Single and paired swaps in a 66-residue minibinder against a cyanobacterial GAF domain

The target is a GAF domain-containing protein from Cyanophyceae, and the sequence used may be one domain of it.

Target sequence: MNPKMIDEQEQPSQERLSASPFQGNRDERMLLIAAQSAIQLQTTLLKNSISYAQSVSGSLILKTTLKNSLENVIKLTNADEGSIFLIDENWVVMESILARGPMARDLKDSVISKVLDDGLAGWALRHRQIGIIHDAIADDRWVQLPDQPYKARSALAVPLMYGIDAIGIITLTHSQPNHFDEAIAMTMQYSMESITAIILNAQIHAEYRPLGVT

Starting design: MSEIEKILYELIERLKDVIEDLEEYYERFKNSKIGKRYKKFIKFQLKKLRRQLRFLRRLLRKVRRR

This is the structural model for those sequences.
Amino acid sequence: MNPKMIDEQEQPSQERLSASPFQGNRDERMLLIAAQSAIQLQTTLLKNSISYAQSVSGSLILKTTLKNSLENVIKLTNADEGSIFLIDENWVVMESILARGPMARDLKDSVISKVLDDGLAGWALRHRQIGIIHDAIADDRWVQLPDQPYKARSALAVPLMYGIDAIGIITLTHSQPNHFDEAIAMTMQYSMESITAIILNAQIHAEYRPLGVT
Amino acid sequence: MSEIEKILYELIERLKDVIEDLEEYYERFKNSKIGKRYKKFIKFQLKKLRRQLRFLRRLLRKVRRR
Repeated sequence: MNPKMIDEQEQPSQERLSASPFQGNRDERMLLIAAQSAIQLQTTLLKNSISYAQSVSGSLILKTTLKNSLENVIKLTNADEGSIFLIDENWVVMESILARGPMARDLKDSVISKVLDDGLAGWALRHRQIGIIHDAIADDRWVQLPDQPYKARSALAVPLMYGIDAIGIITLTHSQPNHFDEAIAMTMQYSMESITAIILNAQIHAEYRPLGVT
Repeated sequence: MSEIEKILYELIERLKDVIEDLEEYYERFKNSKIGKRYKKFIKFQLKKLRRQLRFLRRLLRKVRRR
């Protein structure tokens, strides 16, 4: 005879965790703090993009915006290294920025193609969703490069989506496994549209480089 | 002031600053070729930011009455 026994830990907690993001004090506080992180990132990037729009150099505006966006995302997620690739409609890379890696500025087009064809970044673009690798050793979507002085153990790929179109991809890596959790992914999910819009704005501004603006 | 109240106050002030800066940016460029291209983008960002601001103000009032 089983007294209605449902282990308190197992049944009530499981149903609450799957039902609503705002059911407990801890869940509510964590969601608010994640929203704080996303809003702070969004507003920092937006203020910086306004400041950059007054520059007289079109190509510098785009590259500065990309670098600033990437550095703030790395800082927010506590990643070790990161990259942004901007792509056209055929997935040809139009711009690339790499940050904080020892070999960040030496990546070749062949490495970029391999990552887009076979790696986590390509996976995220095809599926139009954030990709998480908890351990690169155990995940087929991670392209391991020979002779790298840095070995990533975890990764996060954030597609830059505006409407239905992807304009690029942010890839973040860390030397520890399991660095990128769902809280980090949720922060990036909330931020993705704003980051994409800011980068699009800089790209358009760079194309028309300060027409009558001093 | 509680930790949640401090977070909400900071976010509200940050959003107000960004909205003001974006409005000034739009007014400066709205008649240029660049401003015409960006018009929908800037208006969408302002609408989004104002919606976020209204939501945070409601939350702050709720937290303060508790």

The structures and the binding effects described here are all computed predictions; none of them has been measured.

Trial 1 makes the swap I4E, near the start of the binder's first helix. The new version is expected to be a stronger binder than the starting design, and it becomes the working design. I4 rests against target L32. E4 keeps that contact and adds a salt bridge with target R29, while the binder's I7 now also reaches L32. A likely reason is that a negative side chain suits a spot beside a positively charged arginine.

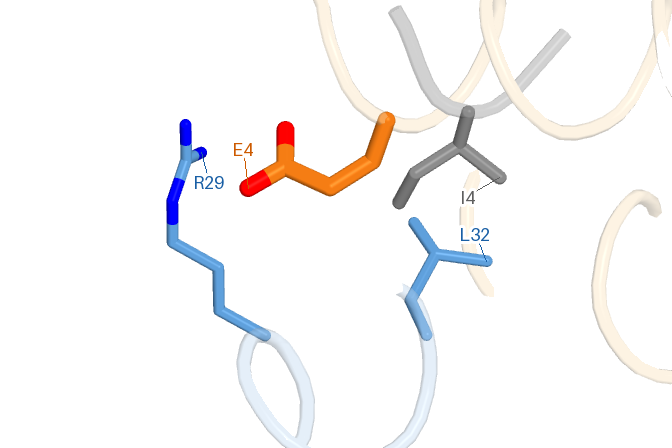
Close-up of I4E, with the old side chain in gray, the new one in orange, and target residues R29 and L32 in blue. Only one of the repeated predictions is pictured each time, with dashes for its possible hydrogen bonds; the text goes by what most predictions agree on, which may be fewer bonds.

Trial 2 combines Y25L, late in the first helix, with F55L in the second. The pair is expected to be a weaker binder, so the working design stays as it was. Y25 lies against target I50 and Q54, and L25 keeps only I50. F55 has a marginal contact with target E15, and L55 has no lasting one. The binder's F29 also loses its contact with target Q54. Both swaps trade an aromatic ring for a smaller side chain, which may explain the loss, but the trial cannot say which one matters more.

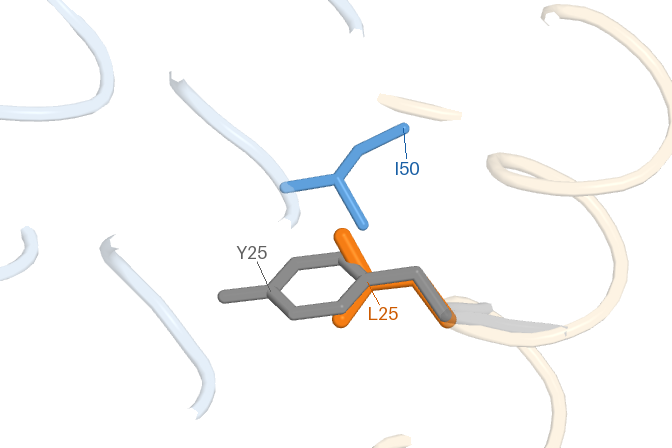
Close-up of Y25L, with the old binder laid onto the new pose and target residue I50 drawn.

Trial 3 is K48I, midway along the second helix. Predicted affinity increases, and the swap is carried forward. K48 forms a salt bridge with target E193 and a hydrogen bond to target S194; I48 simply lies against both. The binder also shifts on the target. V18 gains contact with target L46, and Y25 gains contact with A53 and a hydrogen bond to H205, while E4 loses its salt bridge with R29. The gain may come from added nonpolar contact outweighing the lost polar ones, though the shift means it cannot be assigned to position 48 alone.

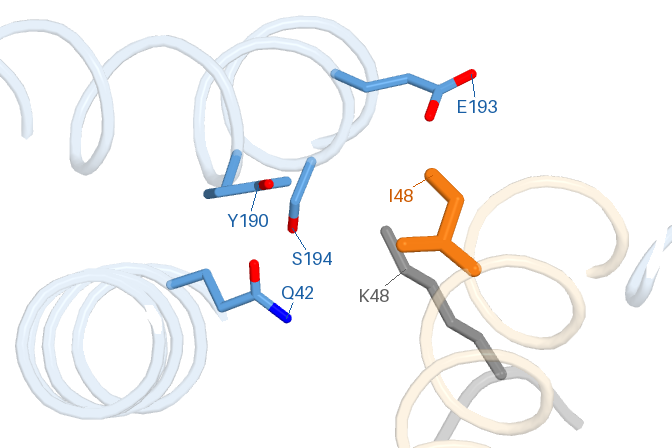
Close-up of K48I, with target residues Q42, Y190, E193 and S194 drawn.

Trial 4 tests L11F, on the target-facing side of the first helix. The predicted effect is strongly negative, and the working design keeps its leucine. L11 sits against target Q36 and I39. With F11, the modelled complex no longer settles into a placement that can be trusted, so its contacts cannot be read. Phenylalanine is larger than leucine, and a lack of room is a plausible cause.

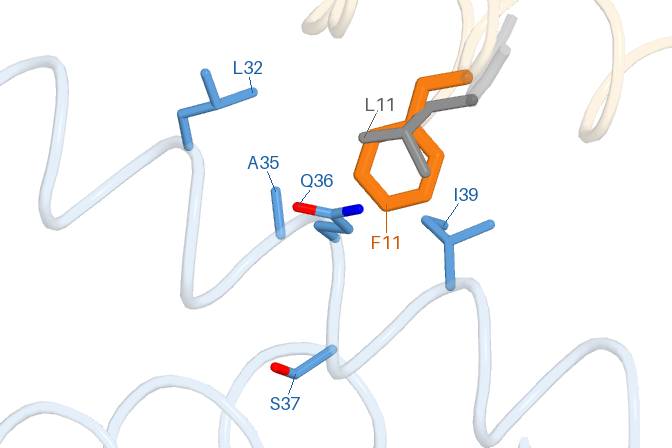
Close-up of L11F, with target residues L32, A35, Q36, S37 and I39 drawn.

Trial 5 joins I7V in the first helix to F41M in the second. Predicted affinity hardly moves, and the pair is not adopted. I7 touches target L32 and Q36, whereas the smaller V7 only grazes Q36. M41 holds the same three target neighbors as F41: Y162, L200 and I204. Two contacts elsewhere also disappear, the salt bridge from the binder's D21 to target K47 and the contact of R28 with target Q54. The contacts do not show why these losses cost so little.

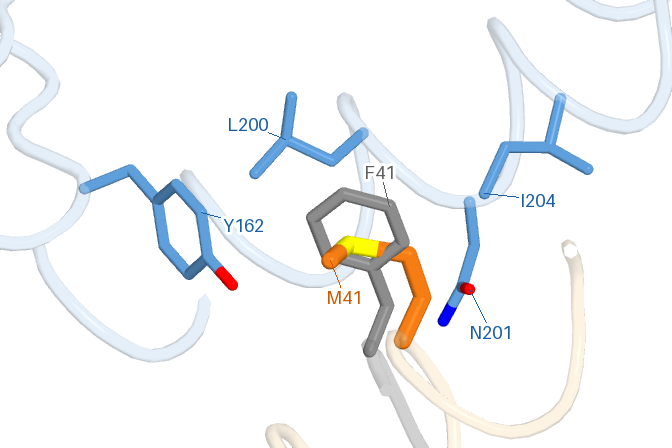
Close-up of F41M, with target residues Y162, L200, N201 and I204 drawn.

Trial 6 is K62R, near the end of the second helix. The change is expected to be neutral, and the working design stands. K62 forms a salt bridge with target E28; R62 keeps the positive charge but makes only slight contact there. The binder's R28 also loses its contact with target Q54. Neither interaction seems to carry much of the predicted binding.

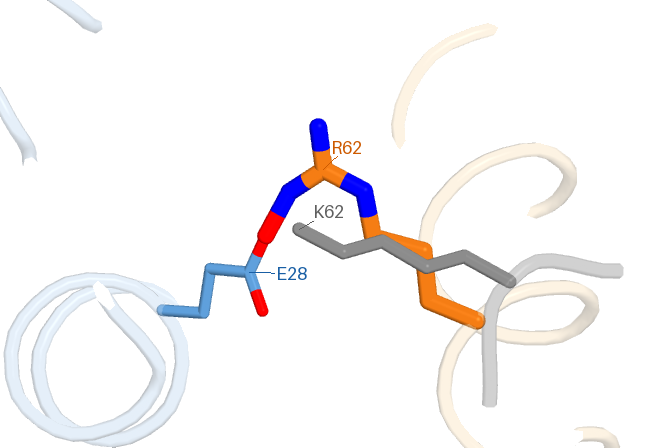
Close-up of K62R, with target residue E28 drawn.

Trial 7 places an aromatic residue in the second helix with R54F. No real change in affinity is predicted, and the swap is left out. Neither R54 nor F54 has a lasting contact with the target, which fits the flat result. The one recorded loss is again that of the binder's R28 against target Q54.

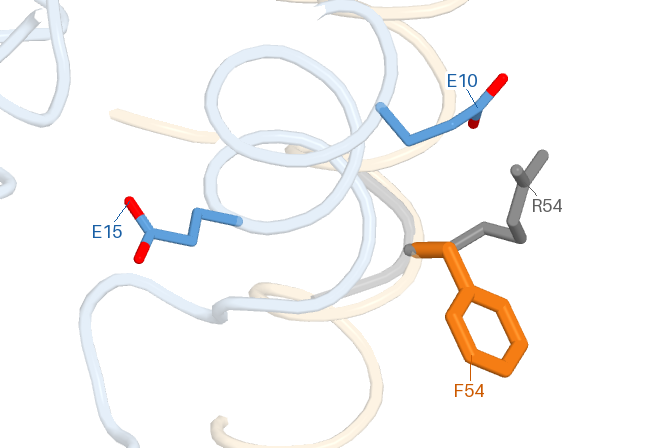
Close-up of R54F, with target residues E10 and E15 drawn.

Trial 8 returns to position 11 with L11K and adds L49F in the second helix. The pair is expected to be a much weaker binder, and the working design is kept. L11 rests against target Q36 and I39, while L49 has only light contact with target Q42 and L46. With both swaps in place, the model again gives no dependable placement of the binder. A charged lysine is a poor replacement for a leucine beside I39, which may contribute, but L49F could also share the blame.

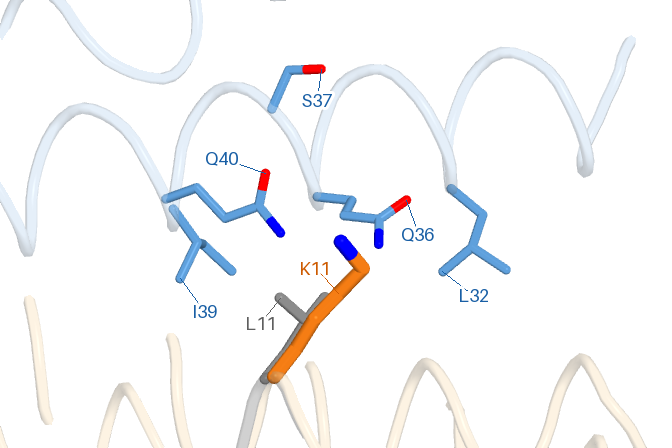
Close-up of L11K, with the variant laid onto the earlier design's pose and target residues L32, Q36, S37, I39 and Q40 drawn.

Trial 9 is R28Q, toward the end of the first helix. Predicted affinity stays about level, so the arginine remains. R28 lies against target Q54, and the shorter, uncharged Q28 scarcely reaches it. This agrees with trials 5, 6 and 7, where the same contact vanishes without a clear penalty.

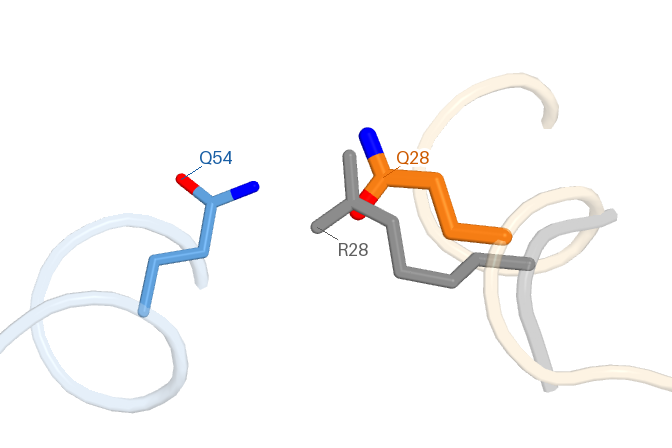
Close-up of R28Q, with target residue Q54 drawn.

Trial 10 revisits position 62 with K62M. Again the predicted effect is close to nil, and the swap is not carried forward. The salt bridge between K62 and target E28 is gone, since methionine has no charge to offer, and M62 has only a faint contact with E28. The binder's R28 loses target Q54 here too. Together with K62R, this suggests that the E28 salt bridge at this position adds little to predicted binding.

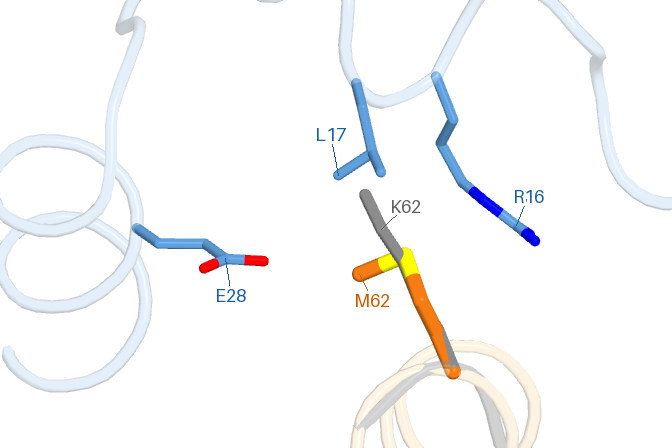
Close-up of K62M, with the old binder laid onto the new pose and target residues R16, L17 and E28 drawn.

Trial 11 is Q45H, in the second helix. This version is expected to be a stronger binder, and it becomes the working design. Q45 touches target L46 and A197 and hydrogen-bonds to S194. H45 keeps all of these and also lies against S194 and I198. Elsewhere, the binder's Q52 gains a hydrogen bond to the backbone of target Y190, R14 exchanges Q40 for I39, I7 loses Q36, and D17 loses a salt bridge with K47. The histidine ring probably helps by covering more of this mixed surface while keeping a polar group for S194.

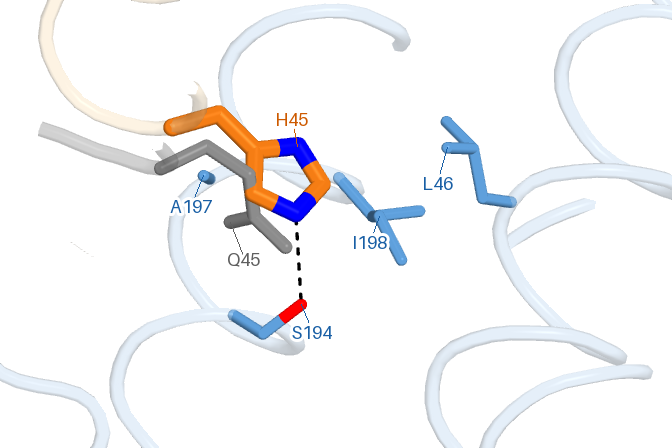
Close-up of Q45H, with target residues L46, S194, A197 and I198 drawn.

Trial 12 pairs I34F, in the loop between the helices, with F44E in the second helix. Predicted affinity decreases, and neither swap is kept. F34 holds on to target Y208 and adds H205. At position 44, phenylalanine lies against target Y162 and A197, but E44 has only a weak contact with Y162. The binder's F55 also loses target L31, while L56 gains I39 and R66 gains a hydrogen bond to N25. Putting a charge where a ring met nonpolar neighbors is the likelier source of the loss, though the two swaps are not separated.

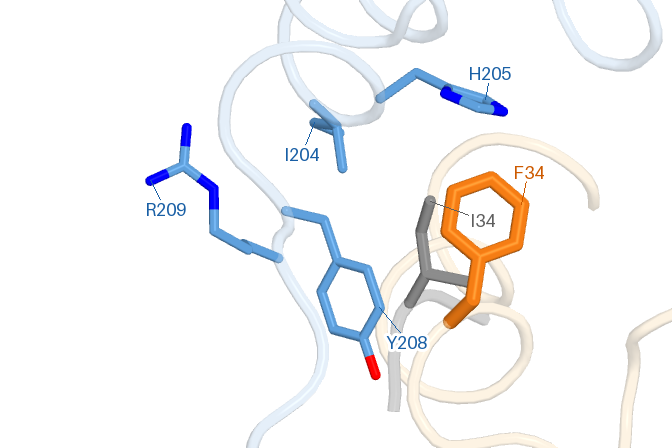
Close-up of I34F, with target residues I204, H205, Y208 and R209 drawn.

Trial 13 is R66K, at the binder's last residue. Predicted affinity is essentially unchanged, and the arginine stays. R66 forms a salt bridge with target E28, and K66 has no lasting contact, although its charge is the same. As at position 62, losing a link to E28 appears to cost little.

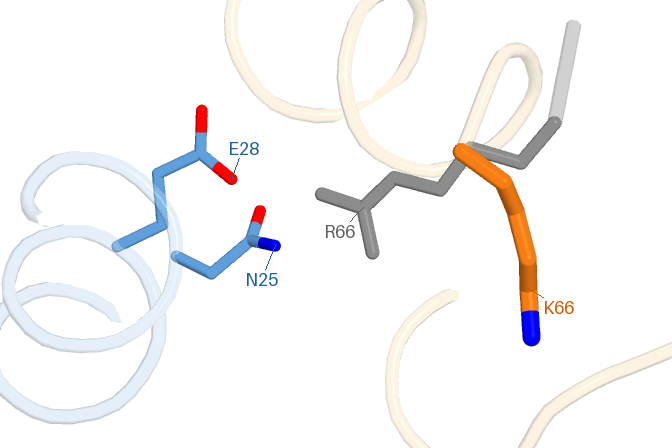
Close-up of R66K, with target residues N25 and E28 drawn.

Trial 14 combines Y25H in the first helix with G35P in the loop. The predicted effect is positive, and both swaps enter the working design. H25 keeps target I50 but gives up A53 and the hydrogen bond to H205. G35 has no lasting target contact, whereas P35 rests against I204 and Y208. The binder's R14, V18 and F29 also gain contact with target T43, L46 and H205, respectively. The new contacts at P35 offer a plausible reason, but no trial tests either swap alone.

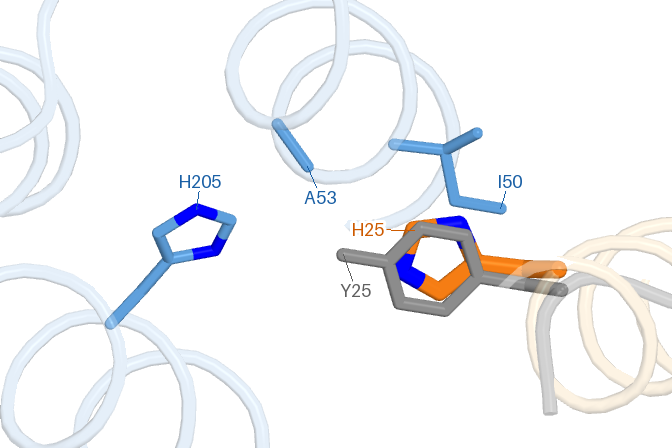
Close-up of Y25H, with target residues I50, A53 and H205 drawn.

Trial 15 is H45T, at the position changed in trial 11. The variant is expected to be a far weaker binder, and the histidine is retained. H45 touches target L46, S194, A197 and I198 and hydrogen-bonds to S194. T45 has only slight contact with L46, A197 and N201. The binder's R14 loses I39, I34 loses H205, and the backbone of Y38 loses its hydrogen bond to N201. Threonine is probably too small to fill the space the histidine covers.

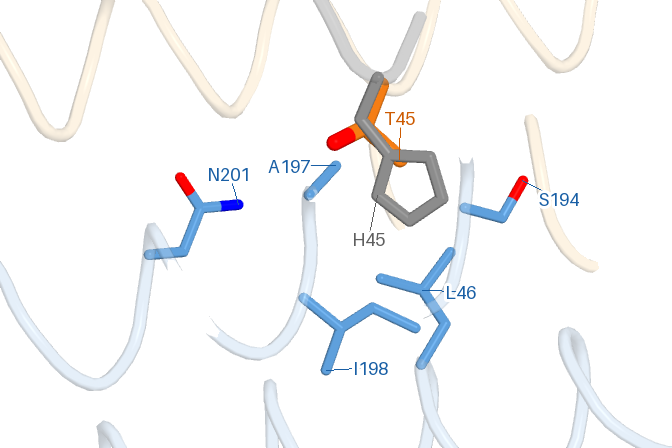
Close-up of H45T, with target residues L46, S194, A197, I198 and N201 drawn.

Trial 16 is I48K, which puts back the lysine that trial 3 removed. Predicted affinity falls sharply, and I48 stays. K48 regains its salt bridge with target E193 and its hydrogen bond to S194, and the binder's I7, R14 and L22 pick up contacts with Q36, T43 and I50. Against that, R14 loses I39, and both F29 and I34 lose H205. The contacts at position 48 alone would not suggest such a large drop, but the direction agrees with trial 3: this site seems to favor a nonpolar side chain over a charged one.

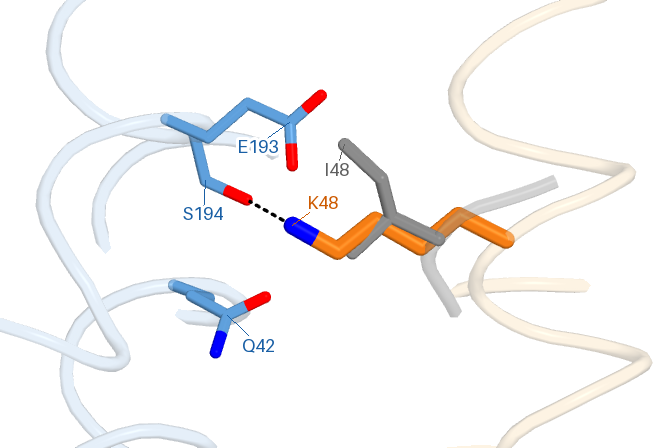
Close-up of I48K, with target residues Q42, E193 and S194 drawn.

Trial 17 joins L22Y in the first helix to F41Y in the second. The pair is expected to be a much weaker binder, and the working design is unchanged. Y22 keeps target L46 and gains a hydrogen bond to N201, while Y41 keeps Y162, L200 and I204. The losses lie elsewhere: the binder's R14 leaves T43, V18 leaves L46, and I34 leaves H205. These do not fully account for the size of the drop, and the trial cannot divide it between the two swaps.

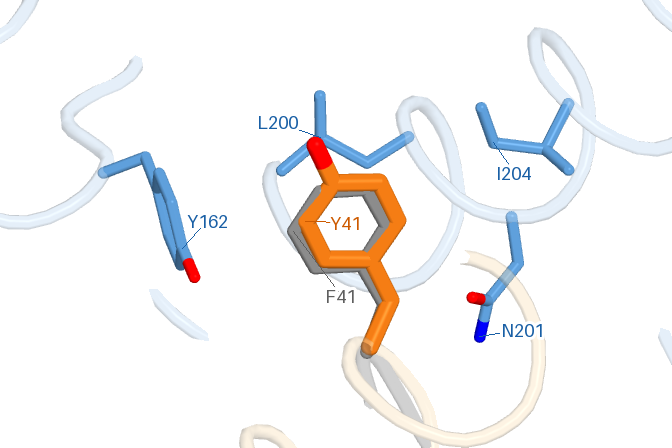
Close-up of F41Y, with target residues Y162, L200, N201 and I204 drawn.

The best design overall is therefore the one that stands after trial 14, carrying I4E, Y25H, G35P, Q45H and K48I. It is expected to be a far stronger binder than the starting design.

Final design: MSEEEKILYELIERLKDVIEDLEEHYERFKNSKIPKRYKKFIKFHLKILRRQLRFLRRLLRKVRRR

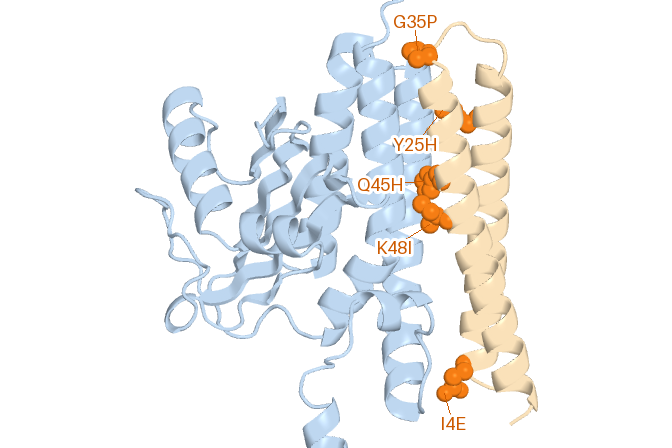
The whole final complex, with the target in pale blue, the binder in pale orange, and the side chains that differ from the start shown as orange spheres.

The predictions favor a binder whose two helices present mostly nonpolar side chains to this target, with polar groups at a few chosen points. In the first helix, position 11 calls for leucine against target Q36 and I39: phenylalanine fails there alone, and lysine fails alongside L49F. Position 4 favors glutamate, close to target R29 and L32. In the second helix, position 45 favors histidine, which outperforms both glutamine and threonine beside L46, S194, A197 and I198. Position 48 favors isoleucine over lysine, a preference seen in both directions.

Other preferences are less certain because swaps came together. Phenylalanine at position 44 looks worth keeping beside Y162 and A197. At position 41, methionine is tolerated alongside I7V, while tyrosine appears only in a pair that does badly. Histidine at position 25 and proline at position 35 are supported as a pair, not one by one.

What to avoid, on these predictions, is extra bulk or charge at position 11, a small side chain at position 45, and lysine at position 48, even though that lysine can form a salt bridge with E193. Positions 28, 54, 62 and 66 tolerate the swaps tried, so their charged contacts at the edge of the interface look like a poor place to seek large gains.